A nanobody on a fluoroacetyl-CoA thioesterase-like protein, mutation by mutation

The target is a fluoroacetyl-CoA-specific thioesterase-like domain-containing protein from the bacterium Eremococcus coleocola, and the sequence used may be one domain of it. The binder is a nanobody, a single antibody domain that grips mainly with its CDR loops. Every structure and every binding effect described here was computed, not measured in a laboratory.

Target sequence: MKEIEKEFQVTPELSAAKMGSGQLEVLATPALIAMMENTAQDLLNGVLEAGQSSVGTQIQCNHLIASAIGSSIIVKARLIKEDQRFYSFELEAFDGENMIAKGSHQRAIINVEKFMAHL
Starting nanobody: QVQLVESGGGLVQAGGSLRLSCAASGRGFSDYLMGWFRQAPGKEREFVAAIKDPPITKYYADSVKGRFTISRDNAKNTVYLQMNSLKPEDTAVYYCAAATSSIGYDRPEEYEYWGQGTQVTVSS

Predicted complex (target, then binder):
């Protein structure tokens, strides 16, 4: 199984205050979750074929440490299970050497045209 | 158009380290997904690692996780593969490659440009 590492900047619009998820100028938990999901879907690009994509079906995140605006966040995702069209991931996020979050995630591979036609 | 030249291969004992370099010429280096592949005699070319930015994104094969590190210097148009804790099974010709998309980043057929390769030999 493959592993991905992806770097994100904490821009002002990703703060809890700006996103409405809290009052402080710190990295919002939902923004970190979006970084984590983005990293997992990017890892899955290695198994996709033409006309395919993936959709998230579950995500869990323990956001353990706050990060300042302007920080660089490293997200790591590792594929841990394949069950037919379902793929399960372990997720970790770092601010410098400090682990700021751990989580899990599941995605389903879909055919884009069919998926969009049934919305 | 991109031309790629690998260097830094050689003979090393197991447990040792090597650093491979891939110098790229041509415009748009920073827009490419840059990958390292390897091919041992009688085997298919296999994925090792890839890098793209922005944002800085690194992909690794499970077989090299924790031992190899890919990095990129856009000012020098160069990609590096730092190989630590080398094993005899790492013996192969290592190729640098470039692609315009990360779909299929671990599949050689998705890469448009290739270097000539550099031999890495790890003795027991």

Numbering runs straight along each chain, so it will not match standard antibody schemes. The site has two parts. One is the strand at the start of the target, K2 to E7, with M1 just before it. The other is a helix segment, D42 to V47, and the loop that follows. In the starting model, the nanobody's CDR2 and the framework beside it ran along the strand, with backbone hydrogen bonds from I56, K58 and Y60 to the target's E7, E5 and E3. Salt bridges joined K52 to the target's D42 and K65 to its E3. CDR3, from S102 to R107, covered the helix end and K2. Each mutant below was built on the best design so far and compared with it.

1. The first mutation was R107V, in CDR3. The R107 side chain hydrogen-bonded to the target's backbone at G46 and L48. The mutant was predicted to impair binding severely, so the start was kept. The model gave no trustworthy placement for V107. A likely reason is that valine, short and nonpolar, cannot replace arginine's hydrogen bonds.

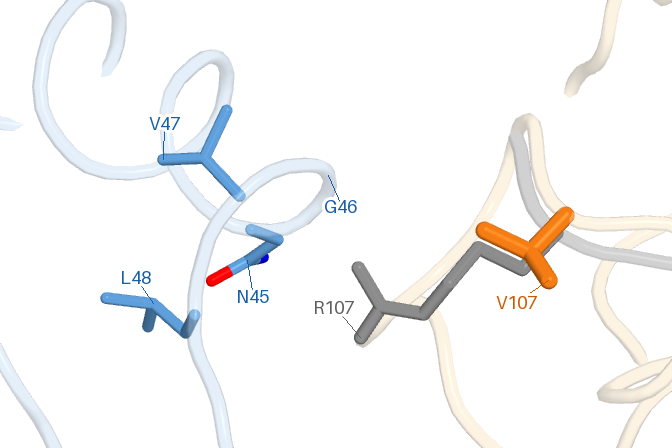
Binder mutation R107V near the target's N45, G46, V47 and L48, with the old side chain gray, the new one orange and target residues blue. These views use one predicted model apiece and draw its polar contacts as dashes; only those that persist from model to model count as bonds in the text.

2. The next mutant paired two CDR2 mutations, I56M and Y59D. I56 packed against the target's E7 and made a backbone hydrogen bond with it, while Y59 packed on I4 and D42 and hydrogen-bonded to D42. Predicted affinity was far lower, and the start stayed in place. Neither new residue could be placed reliably, and the pair cannot be separated. One plausible contributor is repulsion between D59 and the target's D42, both acidic.

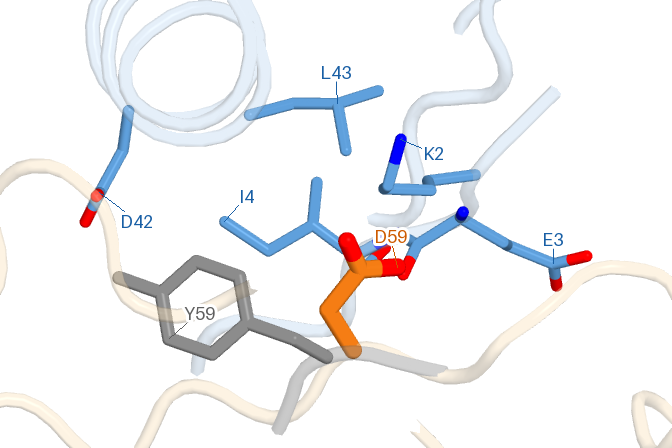
Binder mutation Y59D, laid onto the earlier design's pose, near the target's K2, E3, I4, D42 and L43.

3. Y59F then changed that CDR2 tyrosine alone, removing only its hydroxyl group. The starting Y59 touched the target's I4 and D42 and hydrogen-bonded to D42. The mutant was predicted to destabilize the complex, clearly though not drastically, and was dropped. F59 still packed on I4 but lost both its packing on D42 and the hydrogen bond, which phenylalanine has no polar group to make.

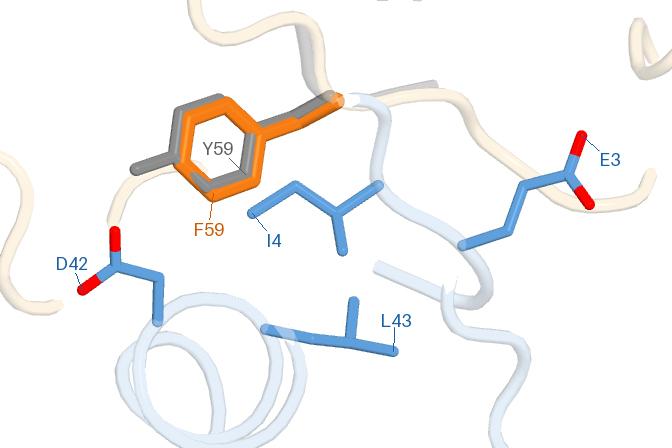
Binder mutation Y59F near the target's E3, I4, D42 and L43.

4. S102P altered the front of CDR3, where S102 hydrogen-bonded to the target's N45. Predicted affinity was about the same as before, and the start remained the best design so far. P102 made only slight contact with N45. The lost hydrogen bond was perhaps worth little here, though the contacts do not show what made up for it.

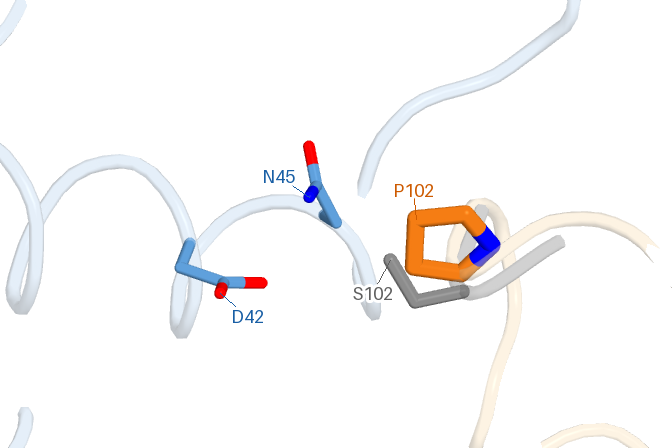
Binder mutation S102P near the target's D42 and N45.

5. G104Q put a long polar side chain on a CDR3 glycine whose backbone hydrogen-bonded with the target's N45. The complex was predicted to be strongly destabilized, and the mutation was not kept. Q104 had no dependable position in the model. Glycine has no side chain, so the added bulk may simply not fit against the target.

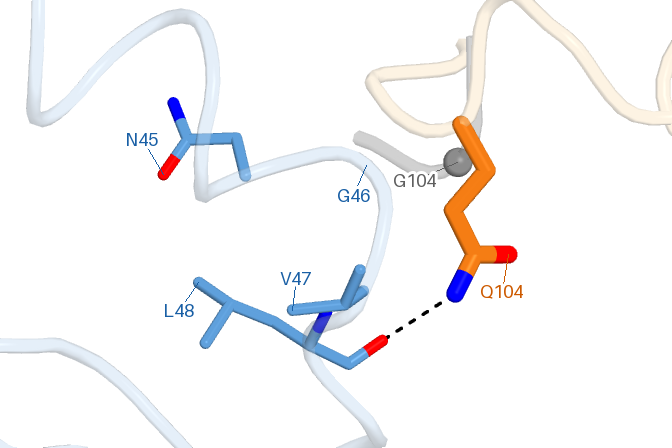
Binder mutation G104Q near the target's N45, G46, V47 and L48.

6. Two CDR3 mutations came together here, S102P again and Y105F. S102 hydrogen-bonded to the target's N45. Y105 packed on K2, L43, N45 and G46, and its side chain hydrogen-bonded to the backbone of L43. This mutant was predicted to improve binding, and both mutations were carried forward. P102 now packed on N45, and F105 kept all of Y105's packing without the hydrogen bond. Since S102P alone had changed little, Y105F may account for much of the gain, but it was never tried by itself.

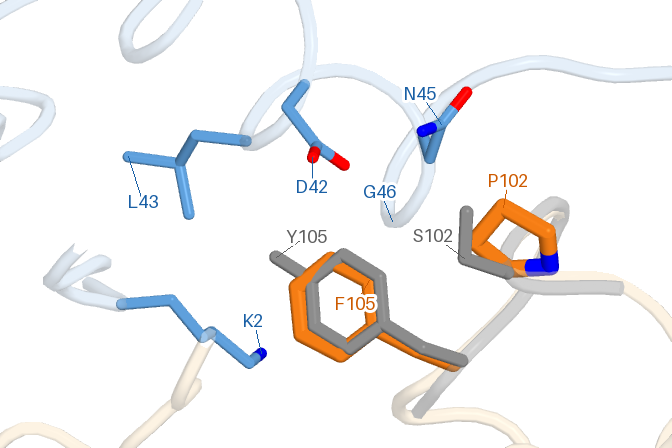
Binder mutations S102P and Y105F near the target's K2, D42, L43, N45 and G46.

7. D106I replaced an acidic CDR3 residue with a greasy one. In the best design so far, D106 packed on the target's K2 and G46 and formed a salt bridge with K2. Binding was predicted to improve by a large margin, and I106 was carried forward. It gave up the salt bridge, kept the packing, reached V47 and gained a backbone hydrogen bond with G46. Nearby, G104 and F105 gained backbone hydrogen bonds with L48 and G46. Isoleucine probably suits the nonpolar V47 better than a charged side chain does.

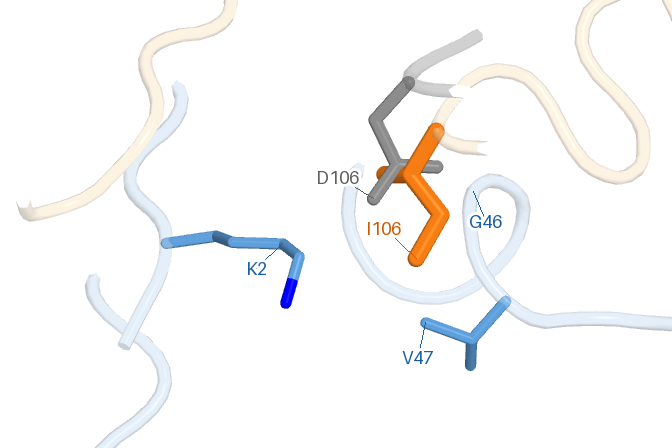
Binder mutation D106I near the target's K2, G46 and V47.

8. Y59I in CDR2 and I106Q in CDR3 were tried together. Y59 packed on the target's I4, D42 and L43 and hydrogen-bonded to D42; I106 packed on K2, G46 and V47, with a backbone hydrogen bond to G46. The mutant was predicted to impair binding badly, and neither mutation was kept. I59 touched only I4. Q106 kept its packing and gained a hydrogen bond to K2, but lost the backbone one, and the salt bridge from the binder's K52 to D42 also disappeared. Two polar contacts to D42 were therefore gone, a likely part of the cost, though the mutations' shares cannot be told apart.

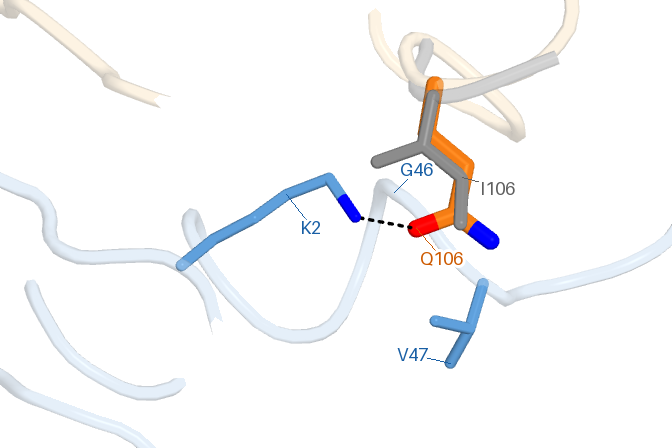
Binder mutation I106Q near the target's K2, G46 and V47.

9. Y59F returned, now on the improved CDR3. Y59 packed on the target's I4, D42 and L43 and hydrogen-bonded to D42. Predicted affinity fell sharply, and tyrosine was retained. F59 kept all three packing contacts and lost only the hydrogen bond. That suggests the tyrosine's polar group, and not just its ring, matters beside D42.

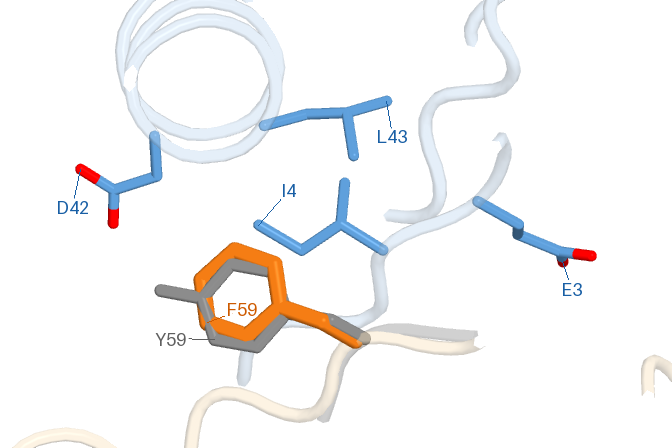
Binder mutation Y59F, on the improved CDR3, near the target's E3, I4, D42 and L43.

10. R107N swapped the CDR3 arginine for a smaller polar residue. The R107 side chain hydrogen-bonded to the target's backbone at V47 and L48. The mutant was predicted to bind less well, a plain loss, and R107 stayed. N107 made only a glancing contact with G46. Asparagine can form hydrogen bonds, but it is probably too short to replace arginine's.

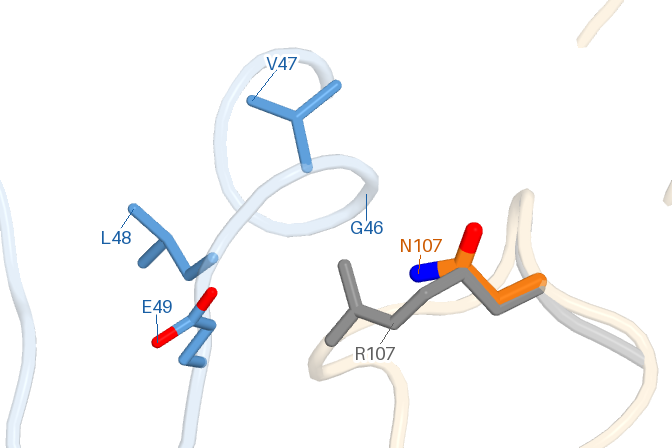
Binder mutation R107N near the target's G46, V47, L48 and E49.

11. I106F exchanged one greasy CDR3 side chain for a larger, aromatic one. I106 packed on the target's K2, G46 and V47 and had a backbone hydrogen bond with G46. The complex was predicted to be more stable, and F106 became part of the best design so far. It preserved those contacts and added packing on L43. The larger nonpolar surface likely helps.

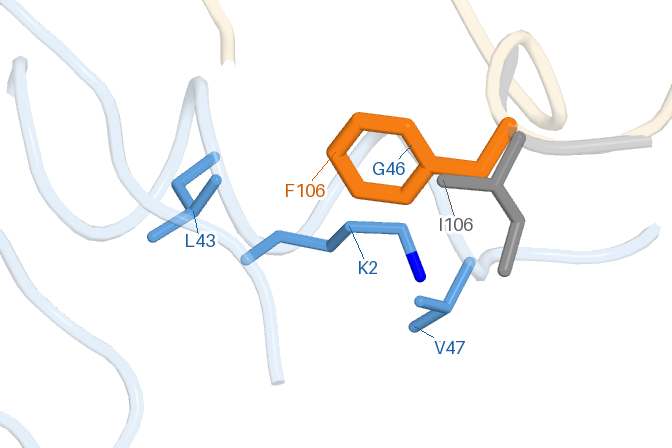
Binder mutation I106F near the target's K2, L43, G46 and V47.

12. I56Q in CDR2 was combined with I103L in CDR3. I56 made a backbone hydrogen bond with the target's E7, and I103 packed on N45, L48 and E49. Predicted affinity was lower, and both isoleucines were kept. Q56 retained its backbone hydrogen bond, while L103 lost touch with E49. That small change hardly explains the result, and the two mutations were not separated.

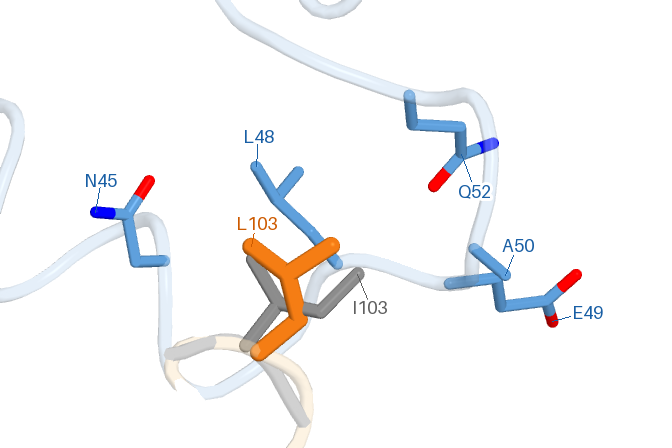
Binder mutation I103L near the target's N45, L48, E49, A50 and Q52.

13. Y59R placed a positive charge at the CDR2 position that packed on the target's I4, D42 and L43 and hydrogen-bonded to D42. The mutant was predicted to destabilize the complex greatly, and Y59 remained. R59 had no reliable placement. An attraction to the acidic D42 was evidently not enough in the model, perhaps because arginine lacks tyrosine's aromatic ring.

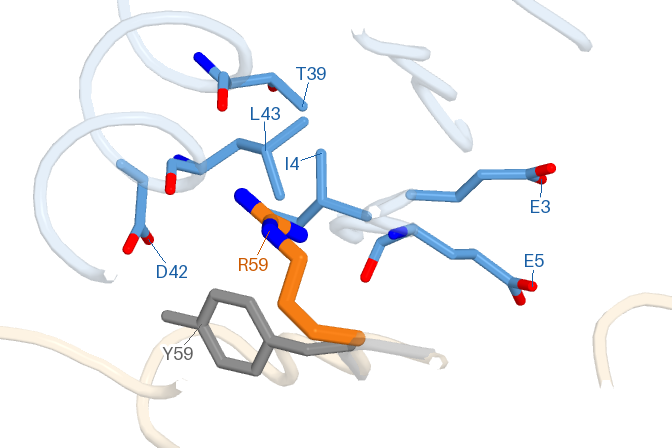
Binder mutation Y59R, laid onto the earlier design's pose, near the target's E3, I4, E5, T39, D42 and L43.

14. I56L in CDR2 and G104S in CDR3 were made together. I56 had its backbone hydrogen bond with the target's E7, and G104 had backbone hydrogen bonds with N45 and L48. Binding was predicted to be much weaker, so neither was adopted. L56 kept its hydrogen bond. S104 lost both of G104's, and its side chain bonded instead to the backbone of G46. Even a small side chain at 104 may disturb the fit, but this pair does not prove it.

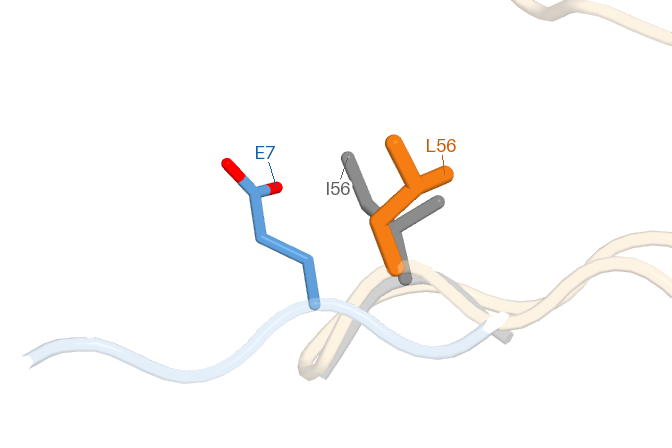
Binder mutation I56L near the target's E7.

15. The last mutant joined P55S in CDR2 to R107W in CDR3. P55 packed on the target's K6, while the R107 side chain hydrogen-bonded to the backbone of V47 and L48. Predicted affinity dropped steeply, and the best design so far stood. Neither new residue could be placed with confidence. Tryptophan's bulk and lack of charge make it a poor stand-in for arginine, which may be part of the reason.

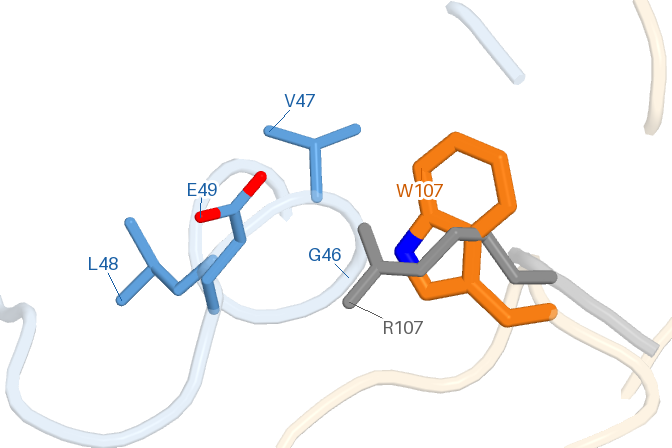
Binder mutation R107W near the target's G46, V47, L48 and E49.

The best design overall was therefore the mutant from trial 11. It differs from the start by S102P, Y105F and D106F, and is predicted to bind far better.

Final nanobody: QVQLVESGGGLVQAGGSLRLSCAASGRGFSDYLMGWFRQAPGKEREFVAAIKDPPITKYYADSVKGRFTISRDNAKNTVYLQMNSLKPEDTAVYYCAAATSPIGFFRPEEYEYWGQGTQVTVSS

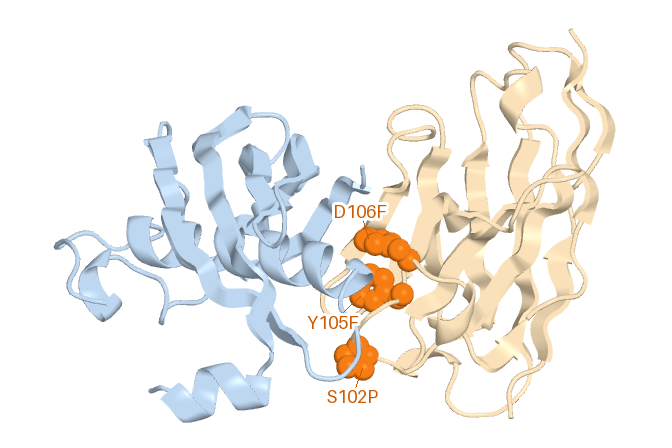
The whole final complex, with the target pale blue, the binder pale orange and the side chains that differ from the start shown as orange spheres.

What does this target want from a binder? The predictions favor a CDR2 that runs along the strand, sharing backbone hydrogen bonds with E3, E5 and E7, although no trial tested that pairing directly. At binder position 59 they favor tyrosine, which offers both a ring and a hydrogen bond to D42. Phenylalanine lost predicted affinity on two backgrounds, arginine failed alone, and aspartate and isoleucine fared badly in pairs.

In CDR3, position 106 should be nonpolar, preferably aromatic, to cover K2, L43, G46 and V47. Position 107 should stay arginine, whose side chain reaches the target's backbone at V47 and L48; valine and asparagine were each worse alone, and tryptophan was worse in a pair. Position 104 is best left as glycine, since glutamine alone was costly and serine did poorly in a pair. Phenylalanine at 105 looks favorable but was tested only alongside S102P, and position 102 itself seems tolerant.

Positions 55, 56 and 103 are less certain, because their mutations always came in pairs. Keeping proline at 55 and isoleucine at 56 and 103 is the cautious choice. Above all, the predictions warn against losing the hydrogen bonds made by Y59 and R107, and against adding a side chain at G104.